Student: The target is a bacterial HPr domain-containing protein: MKTVQISLNSIDKVKSFVNELAKYDVDFDLVSGRYVIDAKSIMGIFSLDLSKPIDLNIHAEDNVEQILEALSPYIIK

The starting design is a 94-residue minibinder: SVEEEVAAAKKELNELVDELARLLKRMKRAVNKITDGSKPYPEHLLRSFQTHRKLFKQSAIEVNDPDTLRDTIQLAIELIAFVKRVIATIEANQ

Predicted starting complex, target first:
């Protein structure tokens, strides 16, 4: 499991992020404080405060580097 | 024309943002009536929804691609539906 910090501070980023994650048969979690949601769920994302950085957990075994490259527009660290 | 499509889409998105604002005022009143220990989660949701409303409002100003605006409108419709369900749940417990 790999964890990165992301920013989703516009509706365009939210949509493009979810569309990008949908390409992978991999589980992703968004974590904000004590709230953990499925990163592929737009309704779950609506329950998060997007004004703050959010942790993304990537449950990939083989293709983490490919996923990190694809997610680079959203990664802050 | 593309310009007419963009203007119509921005008008629709702004109307949805206004509806969302009215719903969030209603949600705030419903949350303020909570007198048991369950208040912190609905307050968190309200803050999150207000953040999303600001993002939709900003998109209506900044986005000029008609396909992007139509997708944004659909997301706003979905958020409005979710907010209505949350309000209904809160009000049913009062």
């Amino acid at each position: 499991m790999k964890t990165v910090q992301i920013s989703l501070n516009s509706i365009d980023k939210v949509k493009s992020f979810v569309n990008e994650l949908a390409k992978y048969d991999v589980d992703f979690d968004l974590v904000s404080g004590r709230y953990v949601i499925d990163a592929k769920s737009i309704m779950g994302i609506f329950s998060l405060d997007l004004s703050k950085p959010i942790d993304l957990n990537i449950h990939a075994e083989d293709n983490v580097e490919q996923i990190l490259e694809a997610l680079s527009p959203y990664i802050i660290k | 024309s593309v310009e007419e499509e963009v203007a119509a889409a921005k008008k629709e998105l702004n109307e949805l943002v206004d509806e969302l604002a009215r719903l969030l005022k209603r949600m705030k009143r419903a949350v303020n009536k909570i007198t048991d220990g369950s208040k912190p989660y609905p307050e968190h949701l309200l803050r999150s929804f207000q953040t999303h409303r600001k993002l939709f409002k900003q998109s209506a100003i900044e986005v000029n691609d008609p396909d992007t605006l139509r997708d944004t409108i659909q997301l706003a419709i979905e958020l409005i539906a979710f907010v209505k369900r949350v309000i209904a749940t809160i009000e049913a417990n009062q």

Where do they meet?

Tutor: All structures and binding effects here are computed, and none has been measured. The binder uses its second and third helices. Helix 2 runs from target Y35, along the target's stretch from F46 to S51, to target N9, S10 and I11. Helix 3 meets target I11 and K15 and a hydrophobic patch formed by target I42, M43 and F46. Each design is compared with the parent sequence, meaning the best one so far.

Student: Should the binder's F56->V variant bind worse than the starting design?

Tutor: Yes, it is predicted to bind worse. Binder F56, on helix 2, rests against target I11. Valine is also hydrophobic but may be too short to fill that space. The variant cannot be placed reliably on the target, so its contacts are unknown.

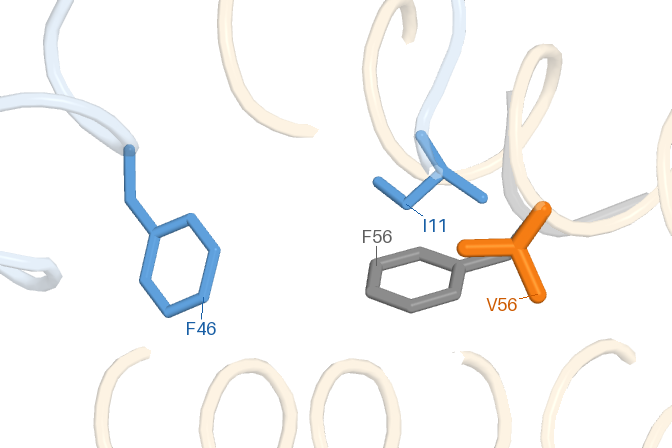
F56->V beside target I11 and F46, with the old side chain gray, the new one orange and target residues blue. These views use one predicted model apiece and draw its polar contacts as dashes; some don't hold up in repeat predictions, and the text doesn't count them.

Student: Does H44->M compromise recognition of the target?

Tutor: Yes, predicted recognition suffers. Binder H44, on helix 2, lies against target Y35 and hydrogen bonds to the backbone of target S47. Methionine has neither a ring nor a side-chain hydrogen bond donor, a plausible cause, though this design's binding geometry is uncertain.

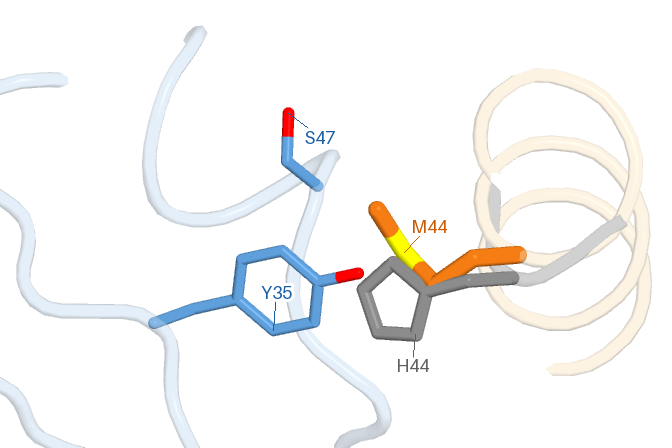
H44->M with target Y35 and S47.

Student: Could V63->P weaken the interaction?

Tutor: Yes, it is expected to weaken it. V63 sits in a binder loop and only grazes target D12, so its contacts explain little. Proline restricts the backbone and might distort the loop, but there is no dependable model of the new complex to confirm that.

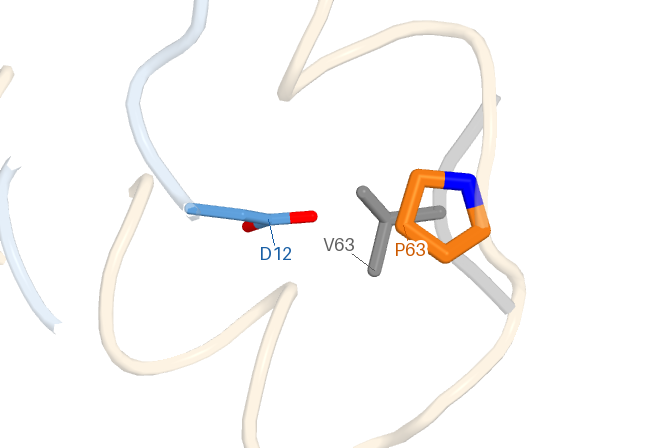
V63->P near target D12, with the variant laid onto the earlier design's pose.

Student: What would you expect from D71->E?

Tutor: Expect stronger binding, probably. Binder D71, on helix 3, forms a salt bridge with target K15. Glutamate keeps the negative charge and adds reach, yet here it only brushes that lysine, so the contacts do not explain the gain. E71 enters the parent sequence.

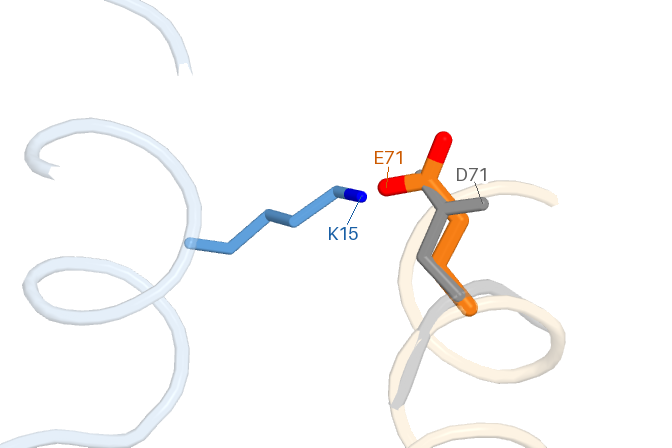
D71->E beside target K15.

Student: Should T68->N bind worse than this new parent sequence?

Tutor: No, it is predicted to bind far better. Binder T68, on helix 3, hardly reaches target D12. Asparagine hydrogen bonds to target D12 and K15, and there is a backbone hydrogen bond with K15 too. Its amide can both donate and accept, which probably suits this neighboring acid and base. N68 is carried forward with E71.

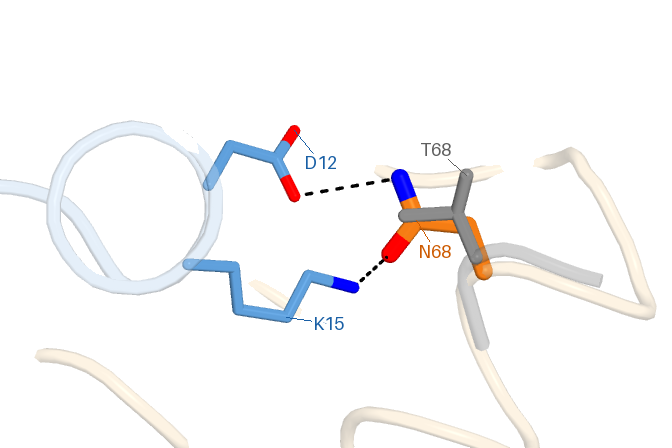
T68->N with target D12 and K15.

Student: Does F49->V compromise recognition?

Tutor: No, predicted recognition is about the same. At this helix 2 position, either side chain only skims target F46, which may be why the ring is dispensable. Binder E78 picks up contact with target F46 without a clear benefit, and the parent sequence keeps F49.

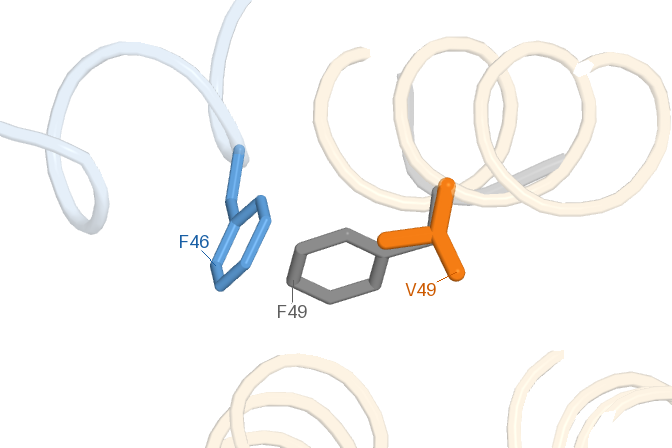
F49->V near target F46.

Student: Could H44->W weaken the interaction?

Tutor: Yes, the predicted weakening is large. Tryptophan keeps histidine's contact with target Y35 and its hydrogen bond to the target S47 backbone, while also reaching target S32 and L48. Those contacts do not account for the loss. The larger ring may fit awkwardly, and touching more of a target need not help.

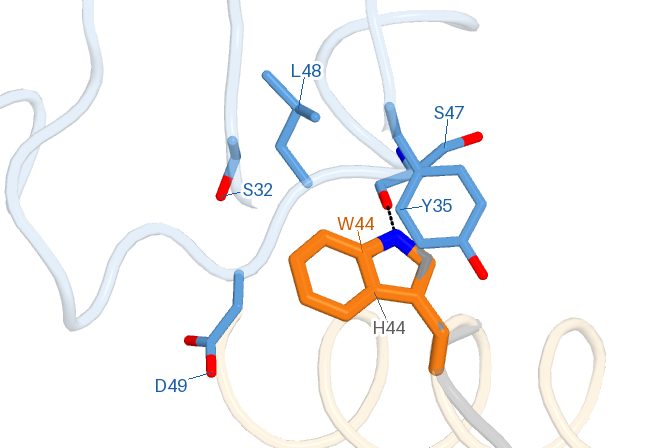
H44->W among target S32, Y35, S47, L48 and D49.

Student: What would you expect from F56->V now that the binder carries N68 and E71?

Tutor: Expect much weaker binding. In this parent sequence, F56 spans target I11 and F46, whereas valine reaches only I11. Binder F49, L75 and E78 gain contact with target F46, but apparently cannot replace an aromatic ring that bridges both hydrophobic residues.

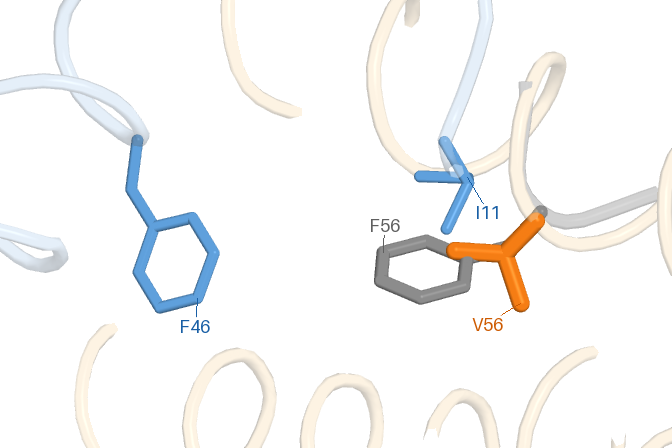
F56->V with target I11 and F46.

Student: Should the R85->W design bind worse than the parent sequence?

Tutor: No, its computed binding is about the same. Binder R85, on helix 3, has only a glancing contact with target M43, and tryptophan finds no lasting partner. The position seems too peripheral for a large hydrophobic side chain to help, and R85 stays.

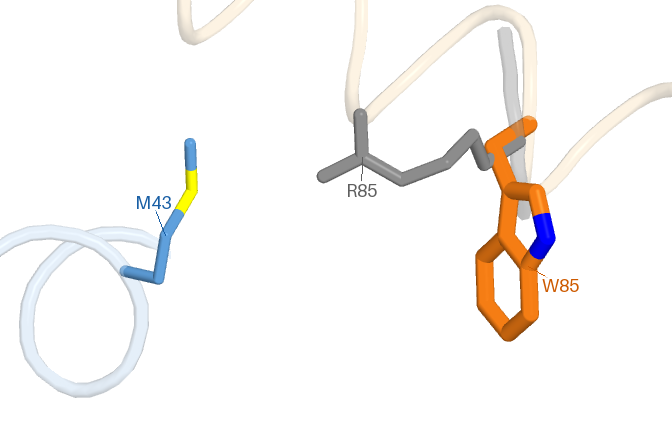
R85->W near target M43.

Student: Does Y41->W compromise recognition?

Tutor: Yes, recognition is predicted to decline. Binder Y41, on helix 2, sits against target Y35, while tryptophan makes no consistent contact with the target. Being aromatic is apparently not enough, and the size or shape of tyrosine may be what lets the rings meet.

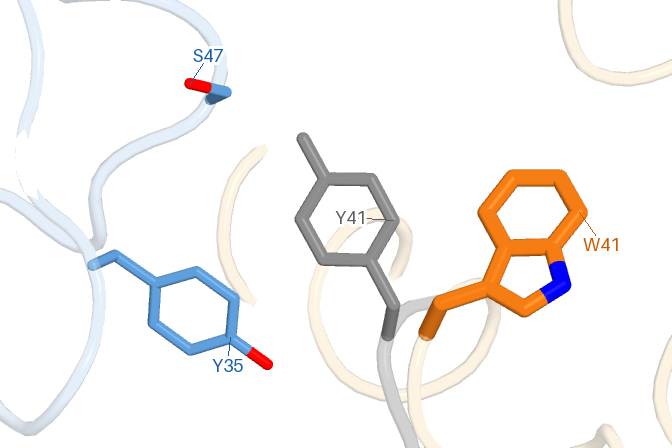
Y41->W with target Y35 and S47.

Student: Could N68->D weaken the interaction?

Tutor: Yes, the modeled interaction is weaker. The backbone hydrogen bond with target K15 survives, but the side-chain bonds to target D12 and K15 disappear. Aspartate has nearly the shape of asparagine, yet lacks its donor and brings a negative charge near target D12. That suggests the neutral amide is what matters.

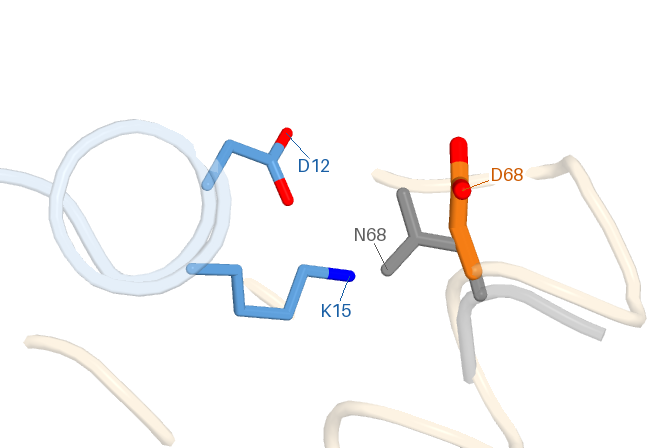
N68->D beside target D12 and K15.

Student: What would you expect if H44->S were applied?

Tutor: Expect a large drop in binding. Serine scarcely reaches target Y35 and loses the hydrogen bond to the target S47 backbone, probably because it is too short. With methionine and tryptophan also faring worse, histidine seems to combine a suitable size with a well-placed polar group.

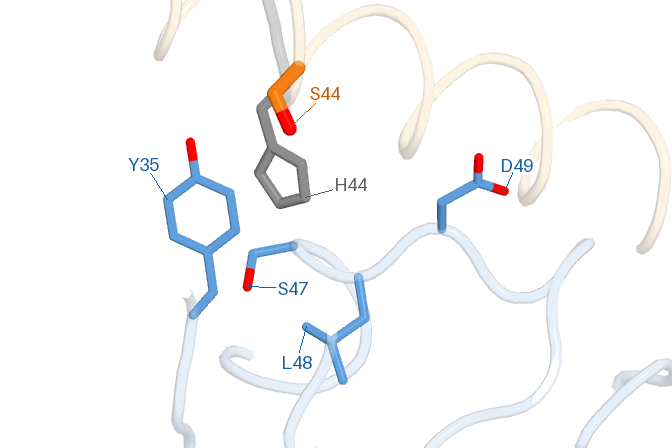
H44->S among target Y35, S47, L48 and D49.

Student: Should Y41->V bind worse than the parent sequence?

Tutor: Yes, far worse in the prediction. The contact with target Y35 goes, and valine forms no stable replacement. A short, branched side chain probably cannot span the gap, and it is also less favorable in a helix. Tyrosine thus outperforms both a smaller and a larger residue here.

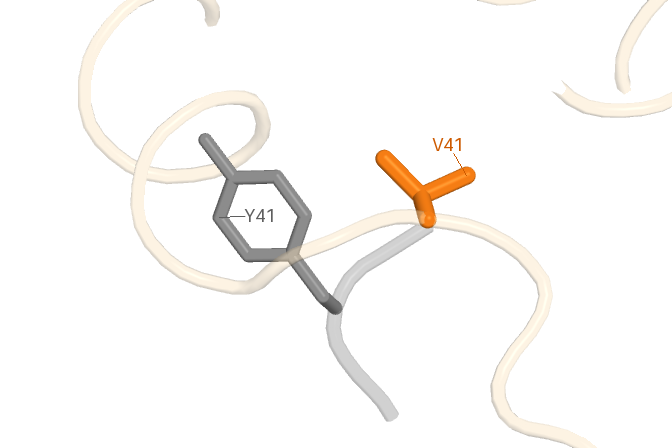
Y41->V, with the old binder laid onto the new pose and no target residue close enough to be drawn.

Student: Does F82->I compromise recognition?

Tutor: Yes, predicted recognition is severely compromised. Binder F82, on helix 3, covers target M43 and F46, and both methionine and phenylalanine make good partners for an aromatic face. Isoleucine may lack the breadth and reach, though this design has no trustworthy placement from which to read new contacts.

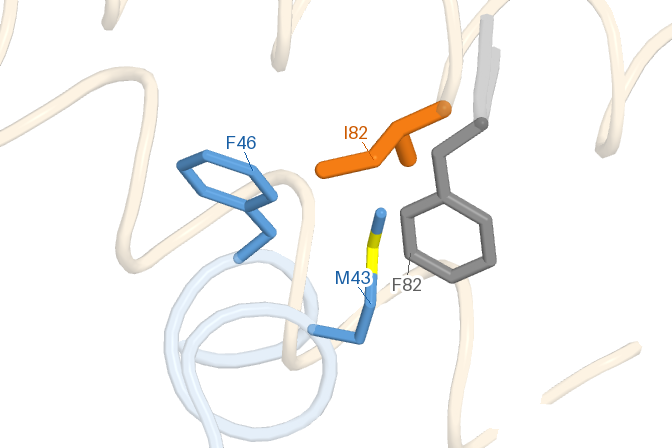
F82->I near target M43 and F46, with the variant laid onto the earlier design's pose.

Student: Could H52->A weaken the interaction?

Tutor: Unlikely; it is predicted to strengthen it. Binder H52, on helix 2, hydrogen bonds to the backbone of target I45 and touches target F46 and L50. Alanine keeps only the F46 contact. Binder L79 and F82 also lose contact with target F46, while L79 gains target M43.

The lost contacts do not explain an improvement. Perhaps a small, helix-favoring residue settles against this hydrophobic surface more easily than a bulky polar one. A52 joins the parent sequence.

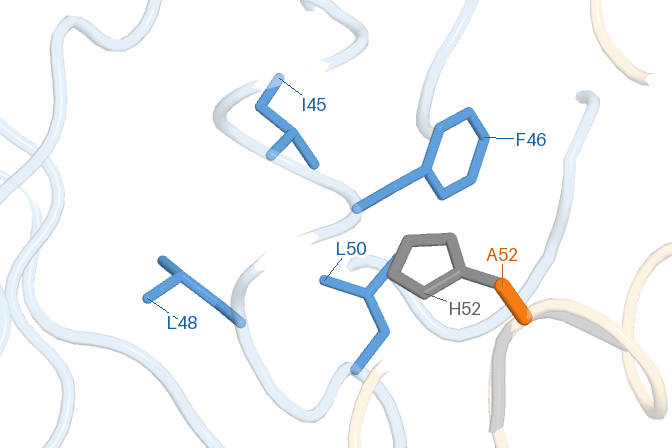
H52->A among target I45, F46, L48 and L50.

Student: What would you expect from A60->S?

Tutor: Expect roughly unchanged binding. Neither alanine nor serine at this helix 2 position keeps in contact with the target, so the added hydroxyl presumably has nothing to offer the interface. The substitution is not kept.

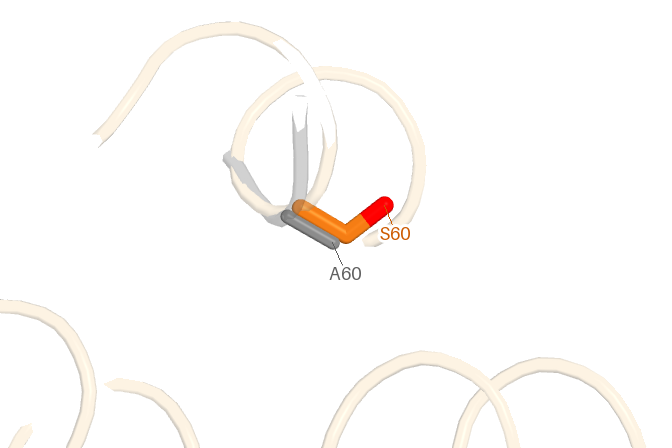
A60->S, with no target residue close enough to be drawn.

Student: Should L45->A bind worse than the parent sequence?

Tutor: Yes, weaker binding is predicted. Binder L45, on helix 2, leans on target S47, and alanine loses that contact. The hydrogen bond from binder H44 to the target S47 backbone goes too, suggesting that leucine helps hold its neighbor in position. L45 stays.

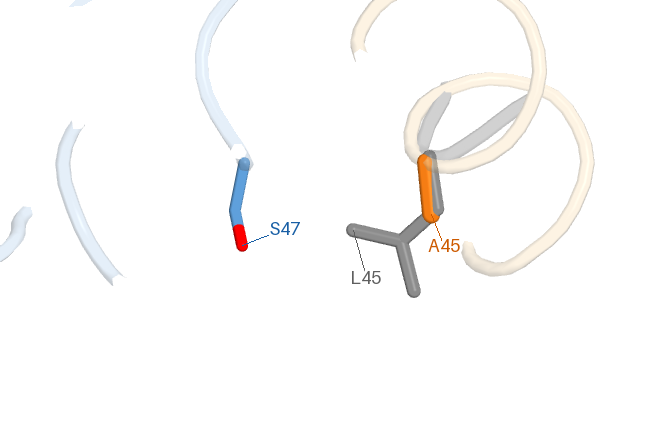
L45->A beside target S47.

Student: Which design comes out best overall?

Tutor: The one carrying H52->A/T68->N/D71->E, which has a confidently modeled interface and is predicted to bind far better than the start: SVEEEVAAAKKELNELVDELARLLKRMKRAVNKITDGSKPYPEHLLRSFQTARKLFKQSAIEVNDPDNLRETIQLAIELIAFVKRVIATIEANQ

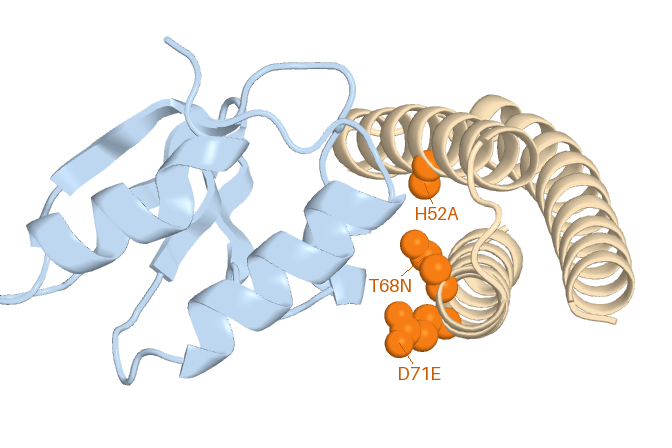
The whole final complex, with the target pale blue, the binder pale orange and side chains that differ from the start as orange spheres.

Student: So what does this target want from a binder?

Tutor: Around target Y35 and S47, the predictions favor tyrosine at binder position 41, histidine at 44 and leucine at 45. Against the hydrophobic surface, they favor phenylalanine at binder position 56, bridging target I11 and F46, and at 82, over target M43, with a small alanine at binder position 52.

At the charged target pair D12 and K15, they favor a neutral amide at binder position 68 and glutamate at 71, which forms a salt bridge with target K15 in the final model. Binder S48 and T51 add hydrogen bonds around target D49, and binder L55, L75 and L79 add packing, but no substitution probes their preferences.

The predictions argue against shrinking binder residues 41, 44, 45, 56 or 82, and against tryptophan at 41 or 44, methionine at 44, proline at 63 and aspartate at 68. The substitutions at binder positions 49, 60 and 85 make little difference. Overall, they favor side chains whose size and polarity match the local surface over those that simply touch more of it.